Biochemist: The minibinder covers a patch of loops and neighbouring strands on the Obg domain of Orientia tsutsugamushi GTPase Obg.

The target is: MQFIDEAKIFIKGGNGGDGCVSFRREKFVPNGGPDGGNGGCGGDIIFIGDRHLNTLINFKFKQHFLAQNGRAGAGNNRTGKSGQNLVLKVPVGTQILSNNKEHVIFDLTKDGQEFIIIRGGKGGLGNTYFKSSINQKPRKNTVGEIGDSMWVWLHLKLL

The starting binder is: SPEITPDMSAEQLMAALKKIFAELKSGKVSNKKLLRLLYKILKVLMKIMGMEDYMPGGDDDDDDDDYPDLSNAEVLKIIMTLHMMISKALQ

Predicted structure:
Amino acid sequence: MQFIDEAKIFIKGGNGGDGCVSFRREKFVPNGGPDGGNGGCGGDIIFIGDRHLNTLINFKFKQHFLAQNGRAGAGNNRTGKSGQNLVLKVPVGTQILSNNKEHVIFDLTKDGQEFIIIRGGKGGLGNTYFKSSINQKPRKNTVGEIGDSMWVWLHLKLL
Amino acid sequence: SPEITPDMSAEQLMAALKKIFAELKSGKVSNKKLLRLLYKILKVLMKIMGMEDYMPGGDDDDDDDDYPDLSNAEVLKIIMTLHMMISKALQ
Repeated sequence: MQFIDEAKIFIKGGNGGDGCVSFRREKFVPNGGPDGGNGGCGGDIIFIGDRHLNTLINFKFKQHFLAQNGRAGAGNNRTGKSGQNLVLKVPVGTQILSNNKEHVIFDLTKDGQEFIIIRGGKGGLGNTYFKSSINQKPRKNTVGEIGDSMWVWLHLKLL
Repeated sequence: SPEITPDMSAEQLMAALKKIFAELKSGKVSNKKLLRLLYKILKVLMKIMGMEDYMPGGDDDDDDDDYPDLSNAEVLKIIMTLHMMISKALQ
């Protein structure tokens, strides 16, 4: 008898943090140069095959899996902390399918096999990045990149 | 509805599962609430099996609306899967 275990899930990479607009505060100098740091990267979504798992039951309860966002940049050229990756352990033999089930995105066939399905969004640039000979005190930053998201199917064939 | 605690044995989880099955058949309890209870059973069972790190992401939710709106047939499949898993743990 063949038993098929499957689950539909929504996965999203973390957003990048925004870049910071900041200027150094120096004693007796009212306006210092730029010191805004970059935002951190969002976390990735990573699947790992595991030989000790034989069911997808844990994915039947929670359908939304979101990696951690990166933190915004800060003054004093401090880069924001990158978001923690989200690792999803699945049984060896699990296929990851597109939302319409027409395509196999990846097939996890080995114990410990890793697949990064979504990379987190890049951090934004702080104003320090935009310093130039013609713009010594830029007030420009960029926002962090929104992490990609998708619906996927997990399909495990059991005998 | 049964109360599920982190220190329950596999025998106690099986008894709780049977109560949840009776509640599914009665229709007096929403399927979202049943799923919330079934998830608590799974978490305790994974702890008993030494497999806690296989429960991905997120804190334990106490809100029924955080659970999917599954059909009775889908909830029954989850109950039967947990029944098999608990039965293996009792061997």

How do they meet?

Structural biologist: Binder helices 2 and 3 surround target I57 and F61, while the loop between them reaches target H52, L53 and K89. Every structure and outcome here reflects a prediction model's picture of the interface rather than a laboratory measurement.

Biochemist: What does the binder mutant T81->S + L82->W do?

Structural biologist: Both original residues sit in helix 3, against target I57. The mutant ranks far lower than the start, our baseline. No reliable pose emerges, so crowding by tryptophan is only a guess.

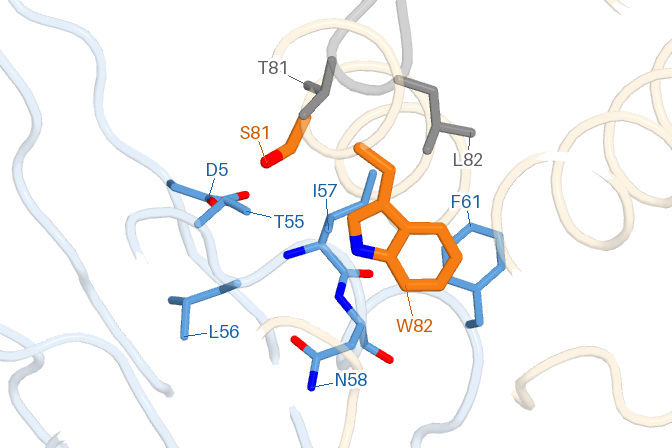
T81->S + L82->W overlaid on the earlier pose near target I57 and F61, with old side chains gray, new ones orange and target residues blue. These views use one predicted model apiece and draw its polar contacts as dashes; the text counts only contacts that most of the models share.

Biochemist: And L82->F alone, replacing that leucine against target I57?

Structural biologist: It is predicted to impair binding severely, again without a trustworthy pose. Both aromatic replacements suggest a space that fits leucine but cannot take a ring.

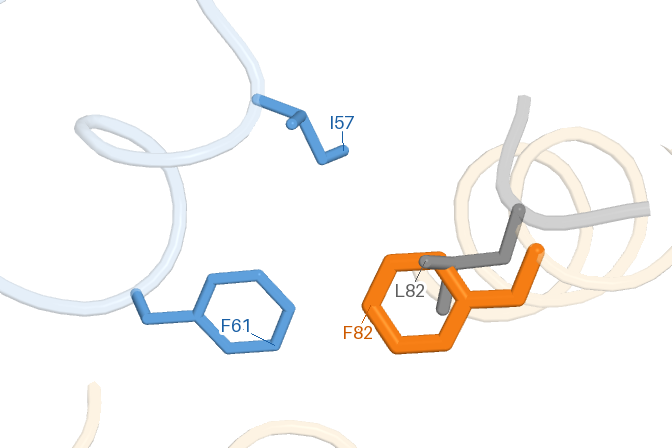
L82->F beside target I57 and F61.

Biochemist: What about Y54->A in the loop?

Structural biologist: The tyrosine hydrogen-bonds to target D50 and lies against D50, H52, L53 and K89. Alanine comes out ahead in the prediction and joins the baseline. It still touches target L53 and K89 and keeps its backbone hydrogen bond to N58, while binder M84 gains target F3. Perhaps removing the ring lets the binder settle better.

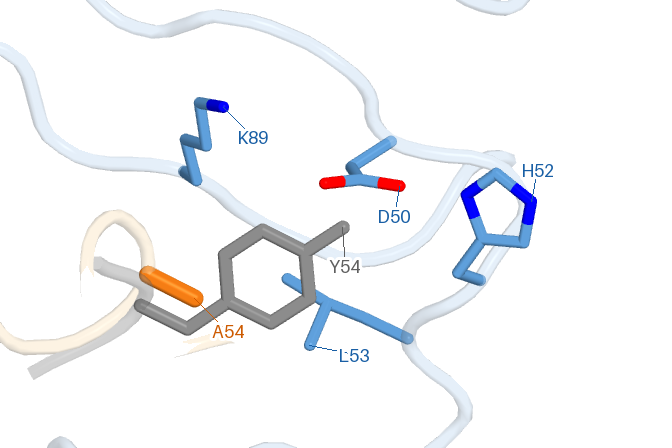
Y54->A among target D50, H52, L53 and K89.

Biochemist: How does Y39->H + M49->K fare?

Structural biologist: In helix 2, Y39 touches target F61 and K62, while M49 has no consistent partner. The pair is predicted to improve binding, and both changes carry forward. H39 keeps target F61, K49 remains unengaged, and binder T81 gains target I4 and T55. Neither change can be credited separately.

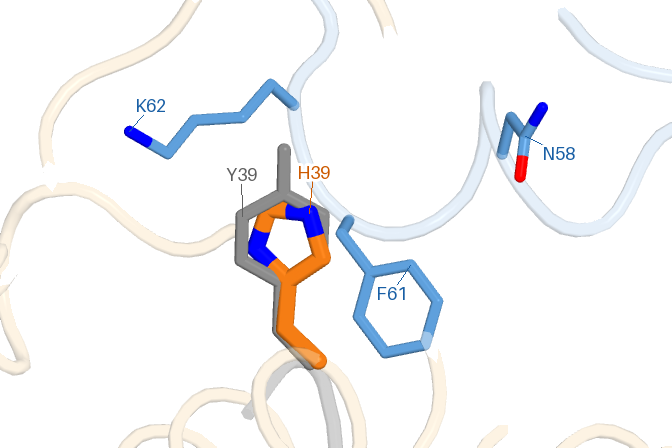
Y39->H near target N58, F61 and K62.

Biochemist: What happens with H39->K + M84->N?

Structural biologist: H39 rests on target F61, and M84, in helix 3, on target F3. This mutant ranks lower. Lysine still meets F61, but asparagine only grazes target M1 and F3. Losing methionine's nonpolar contact may contribute.

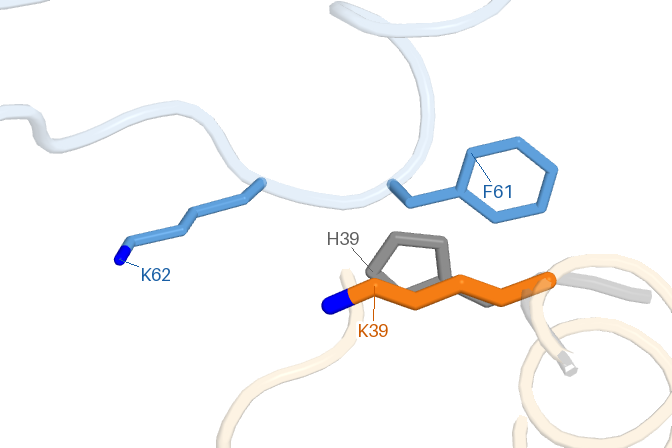
H39->K beside target F61 and K62.

Biochemist: And H39->K + T81->Q?

Structural biologist: H39 meets target F61, and T81 touches target I4, T55 and I57. The prediction is essentially unchanged. K39 retains F61; Q81 keeps threonine's partners, adds target F3, and hydrogen-bonds to T55 and the backbone of F3 and I4. Those extra bonds bring no net gain in this pairing, so the baseline stays.

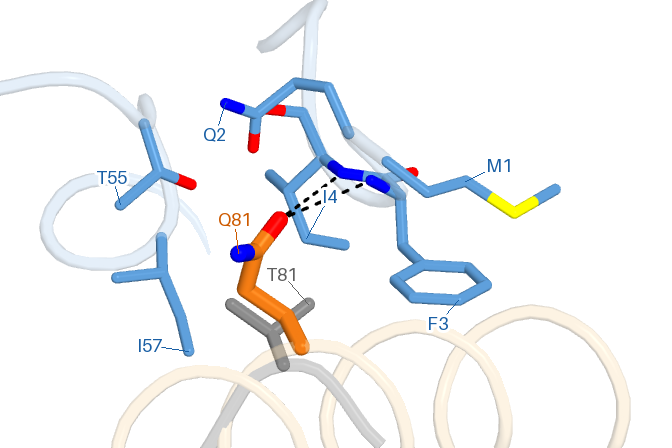
T81->Q near target F3, I4, T55 and I57.

Biochemist: What about L38->F + D53->N?

Structural biologist: L38, in helix 2, contacts target F61, and loop residue D53 forms a salt bridge with target K89. The mutant ranks about level and is not kept. Phenylalanine maintains the F61 contact, the bridge disappears, and binder I78 loses target I4, I57 and K60. The contacts don't explain why this costs so little.

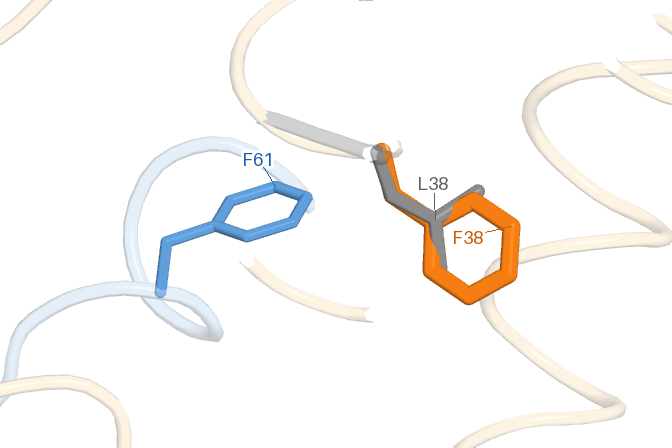
L38->F beside target F61.

Biochemist: Suppose H39->F replaces the histidine against target F61?

Structural biologist: That is predicted to weaken binding. Phenylalanine still touches F61, while target T55 trades binder T81 for M85. A more hydrophobic ring apparently offers no advantage here.

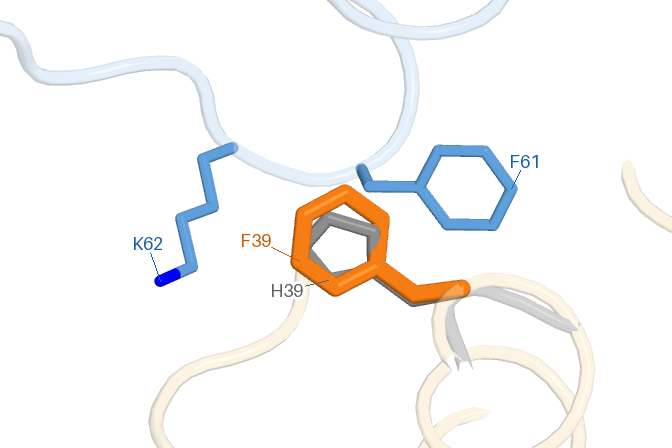
H39->F beside target F61 and K62.

Biochemist: How about D66->P + I78->T?

Structural biologist: Loop residue D66 only brushes target F61, whereas I78, in helix 3, nestles among target I4, I57, K60 and F61. The pair comes out far behind in the prediction, with no dependable pose. Threonine may be too small and polar for that site, and proline could also distort the loop.

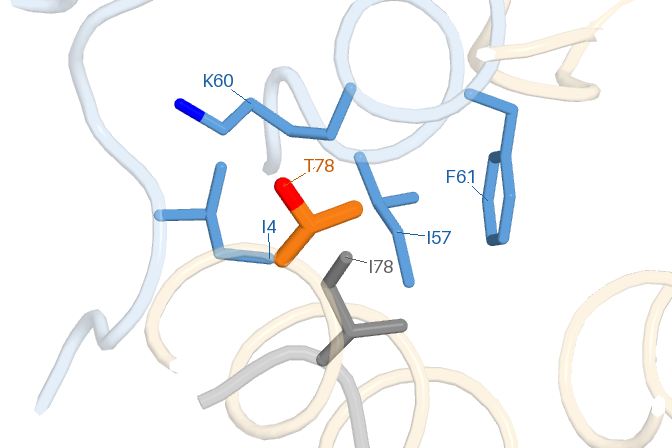
I78->T overlaid on the earlier pose among target I4, I57, K60 and F61.

Biochemist: What does M51->N + D66->I do?

Structural biologist: In the loop, M51 lies against target H52 and L53, and D66 skims target F61. The changes are predicted to impair binding. N51 hardly reaches target D50, H52 and L53, and I66 stays marginal at F61. Lost methionine packing is a plausible cause, although binder T81 gains target F3 and M84 gains target M1.

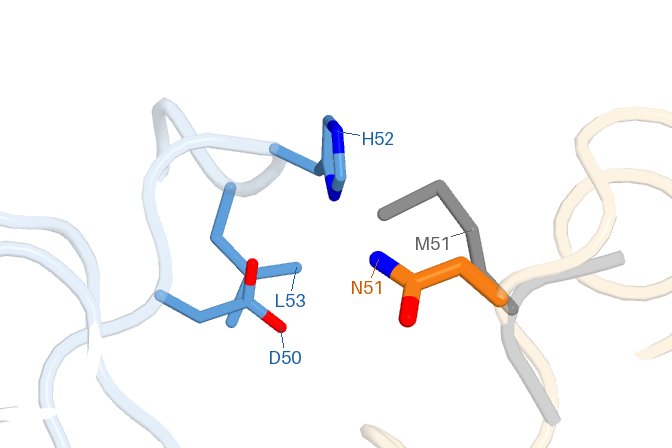
M51->N near target D50, H52 and L53.

Biochemist: And L35->V + Y67->L?

Structural biologist: L35 in helix 2 and Y67 in the loop both flank target F61. This mutant ranks lower. Both replacements still touch F61 and the loop gains polar contacts with target K62, Q63 and H64, but binder I78 loses target I57 and K60. The smaller side chains may seat the helices less snugly.

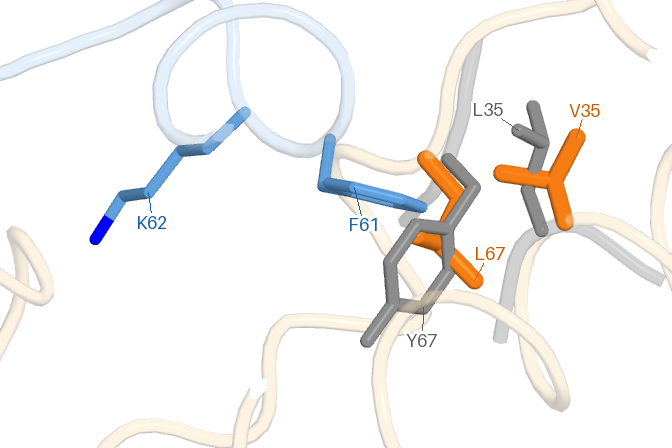
L35->V + Y67->L near target F61 and K62.

Biochemist: What about H39->K by itself, at the contact with target F61?

Structural biologist: It comes out behind in the prediction. Lysine keeps F61, but target T55 again exchanges binder T81 for M85. Histidine's compact polar ring may fit better than lysine or phenylalanine. Since H39->K + T81->Q ranks level, glutamine probably offsets lysine's cost there.

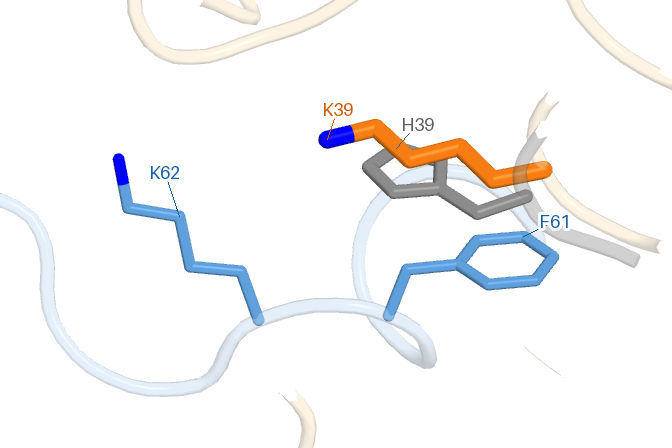
H39->K next to target F61 and K62.

Biochemist: How does L70->Q + T81->W fare?

Structural biologist: Loop residue L70 grazes target K60, and T81 sits against target I4, T55 and I57. The pair is predicted to weaken binding greatly. Q70 hydrogen-bonds to the K60 backbone and W81 keeps T55 and I57, but the binder shifts: its M51 leaves target H52 and L53, and its L42 leaves target N58. Tryptophan's bulk may force that movement.

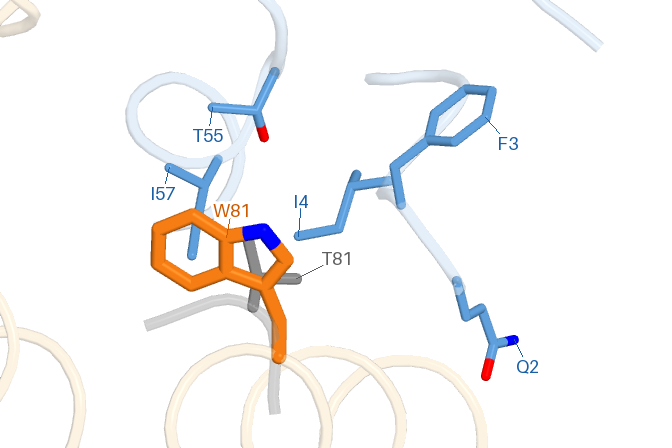
T81->W near target F3, I4, T55 and I57.

Biochemist: And I78->A, where isoleucine meets target I4, I57, K60 and F61?

Structural biologist: It ranks far lower. Alanine scarcely reaches I57, and binder M80 and T81 lose target F3 and I4, respectively. This single change suggests that the site needs hydrophobic bulk, consistent with the threonine mutant.

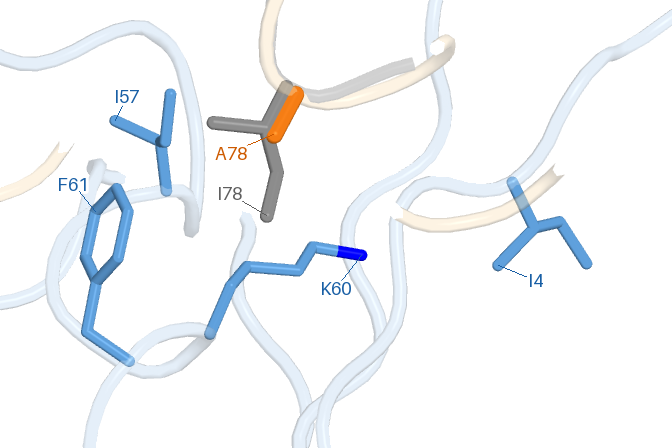
I78->A among target I4, I57, K60 and F61.

Biochemist: What happens with L42->T + D62->E?

Structural biologist: L42, in helix 2, touches target I57, N58 and F61; loop residue D62 has no lasting partner. Predicted binding stays about the same, and the baseline stands. T42 keeps only F61 and E62 remains free. Binder L38 loses F61, but new loop contacts with target N58 and F59 may compensate.

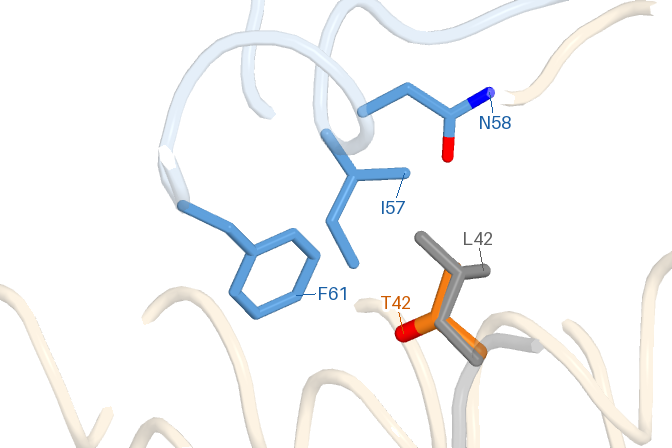
L42->T near target I57, N58 and F61.

Biochemist: What about L42->N + P68->W?

Structural biologist: L42 has those same partners, and P68, in the loop, rests on target F61. The pair is predicted to strengthen binding and enters the baseline. N42 hydrogen-bonds to target N58 while still touching F61. W68 spreads across target K8, Q63 and W151 and hydrogen-bonds to the backbone of F61 and K62. Both the polar pairing and the ring's wider reach could help, but their shares are unresolved.

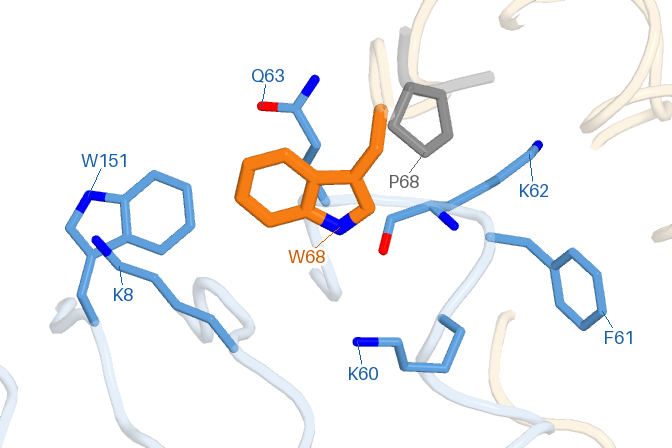
P68->W near target K8, F61, K62, Q63 and W151.

Biochemist: Which design is best overall?

Structural biologist: The one carrying Y39->H + L42->N + M49->K + Y54->A + P68->W. It ranks far higher than the start, with a confidently predicted interface.

Its sequence is: SPEITPDMSAEQLMAALKKIFAELKSGKVSNKKLLRLLHKINKVLMKIKGMEDAMPGGDDDDDDDDYWDLSNAEVLKIIMTLHMMISKALQ

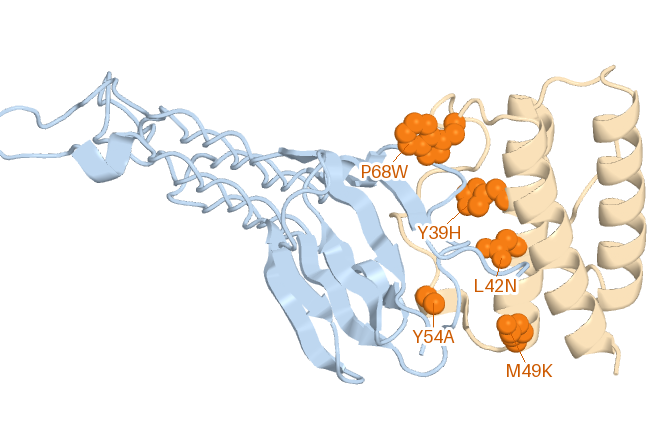
The final complex, with the target pale blue, the binder pale orange and side chains that differ from the start as orange spheres.

Biochemist: So what does this target want from a binder?

Structural biologist: The predictions favor closely fitted aliphatic side chains around target I57 and F61, especially binder I78 and L82, with L35 and M85 alongside. They favor histidine at binder position 39, and designs retaining M51 against target H52 and L53 and M84 against target F3. In the loop, a small residue at 54 is enough to keep the backbone bond to target N58. Binder N42 and W68 are favored together, offering an amide to target N58 and a broad ring to K8, Q63 and W151. On the binder, the predictions argue against shrinking 78, putting aromatics at 82 and, less certainly, placing tryptophan at 81.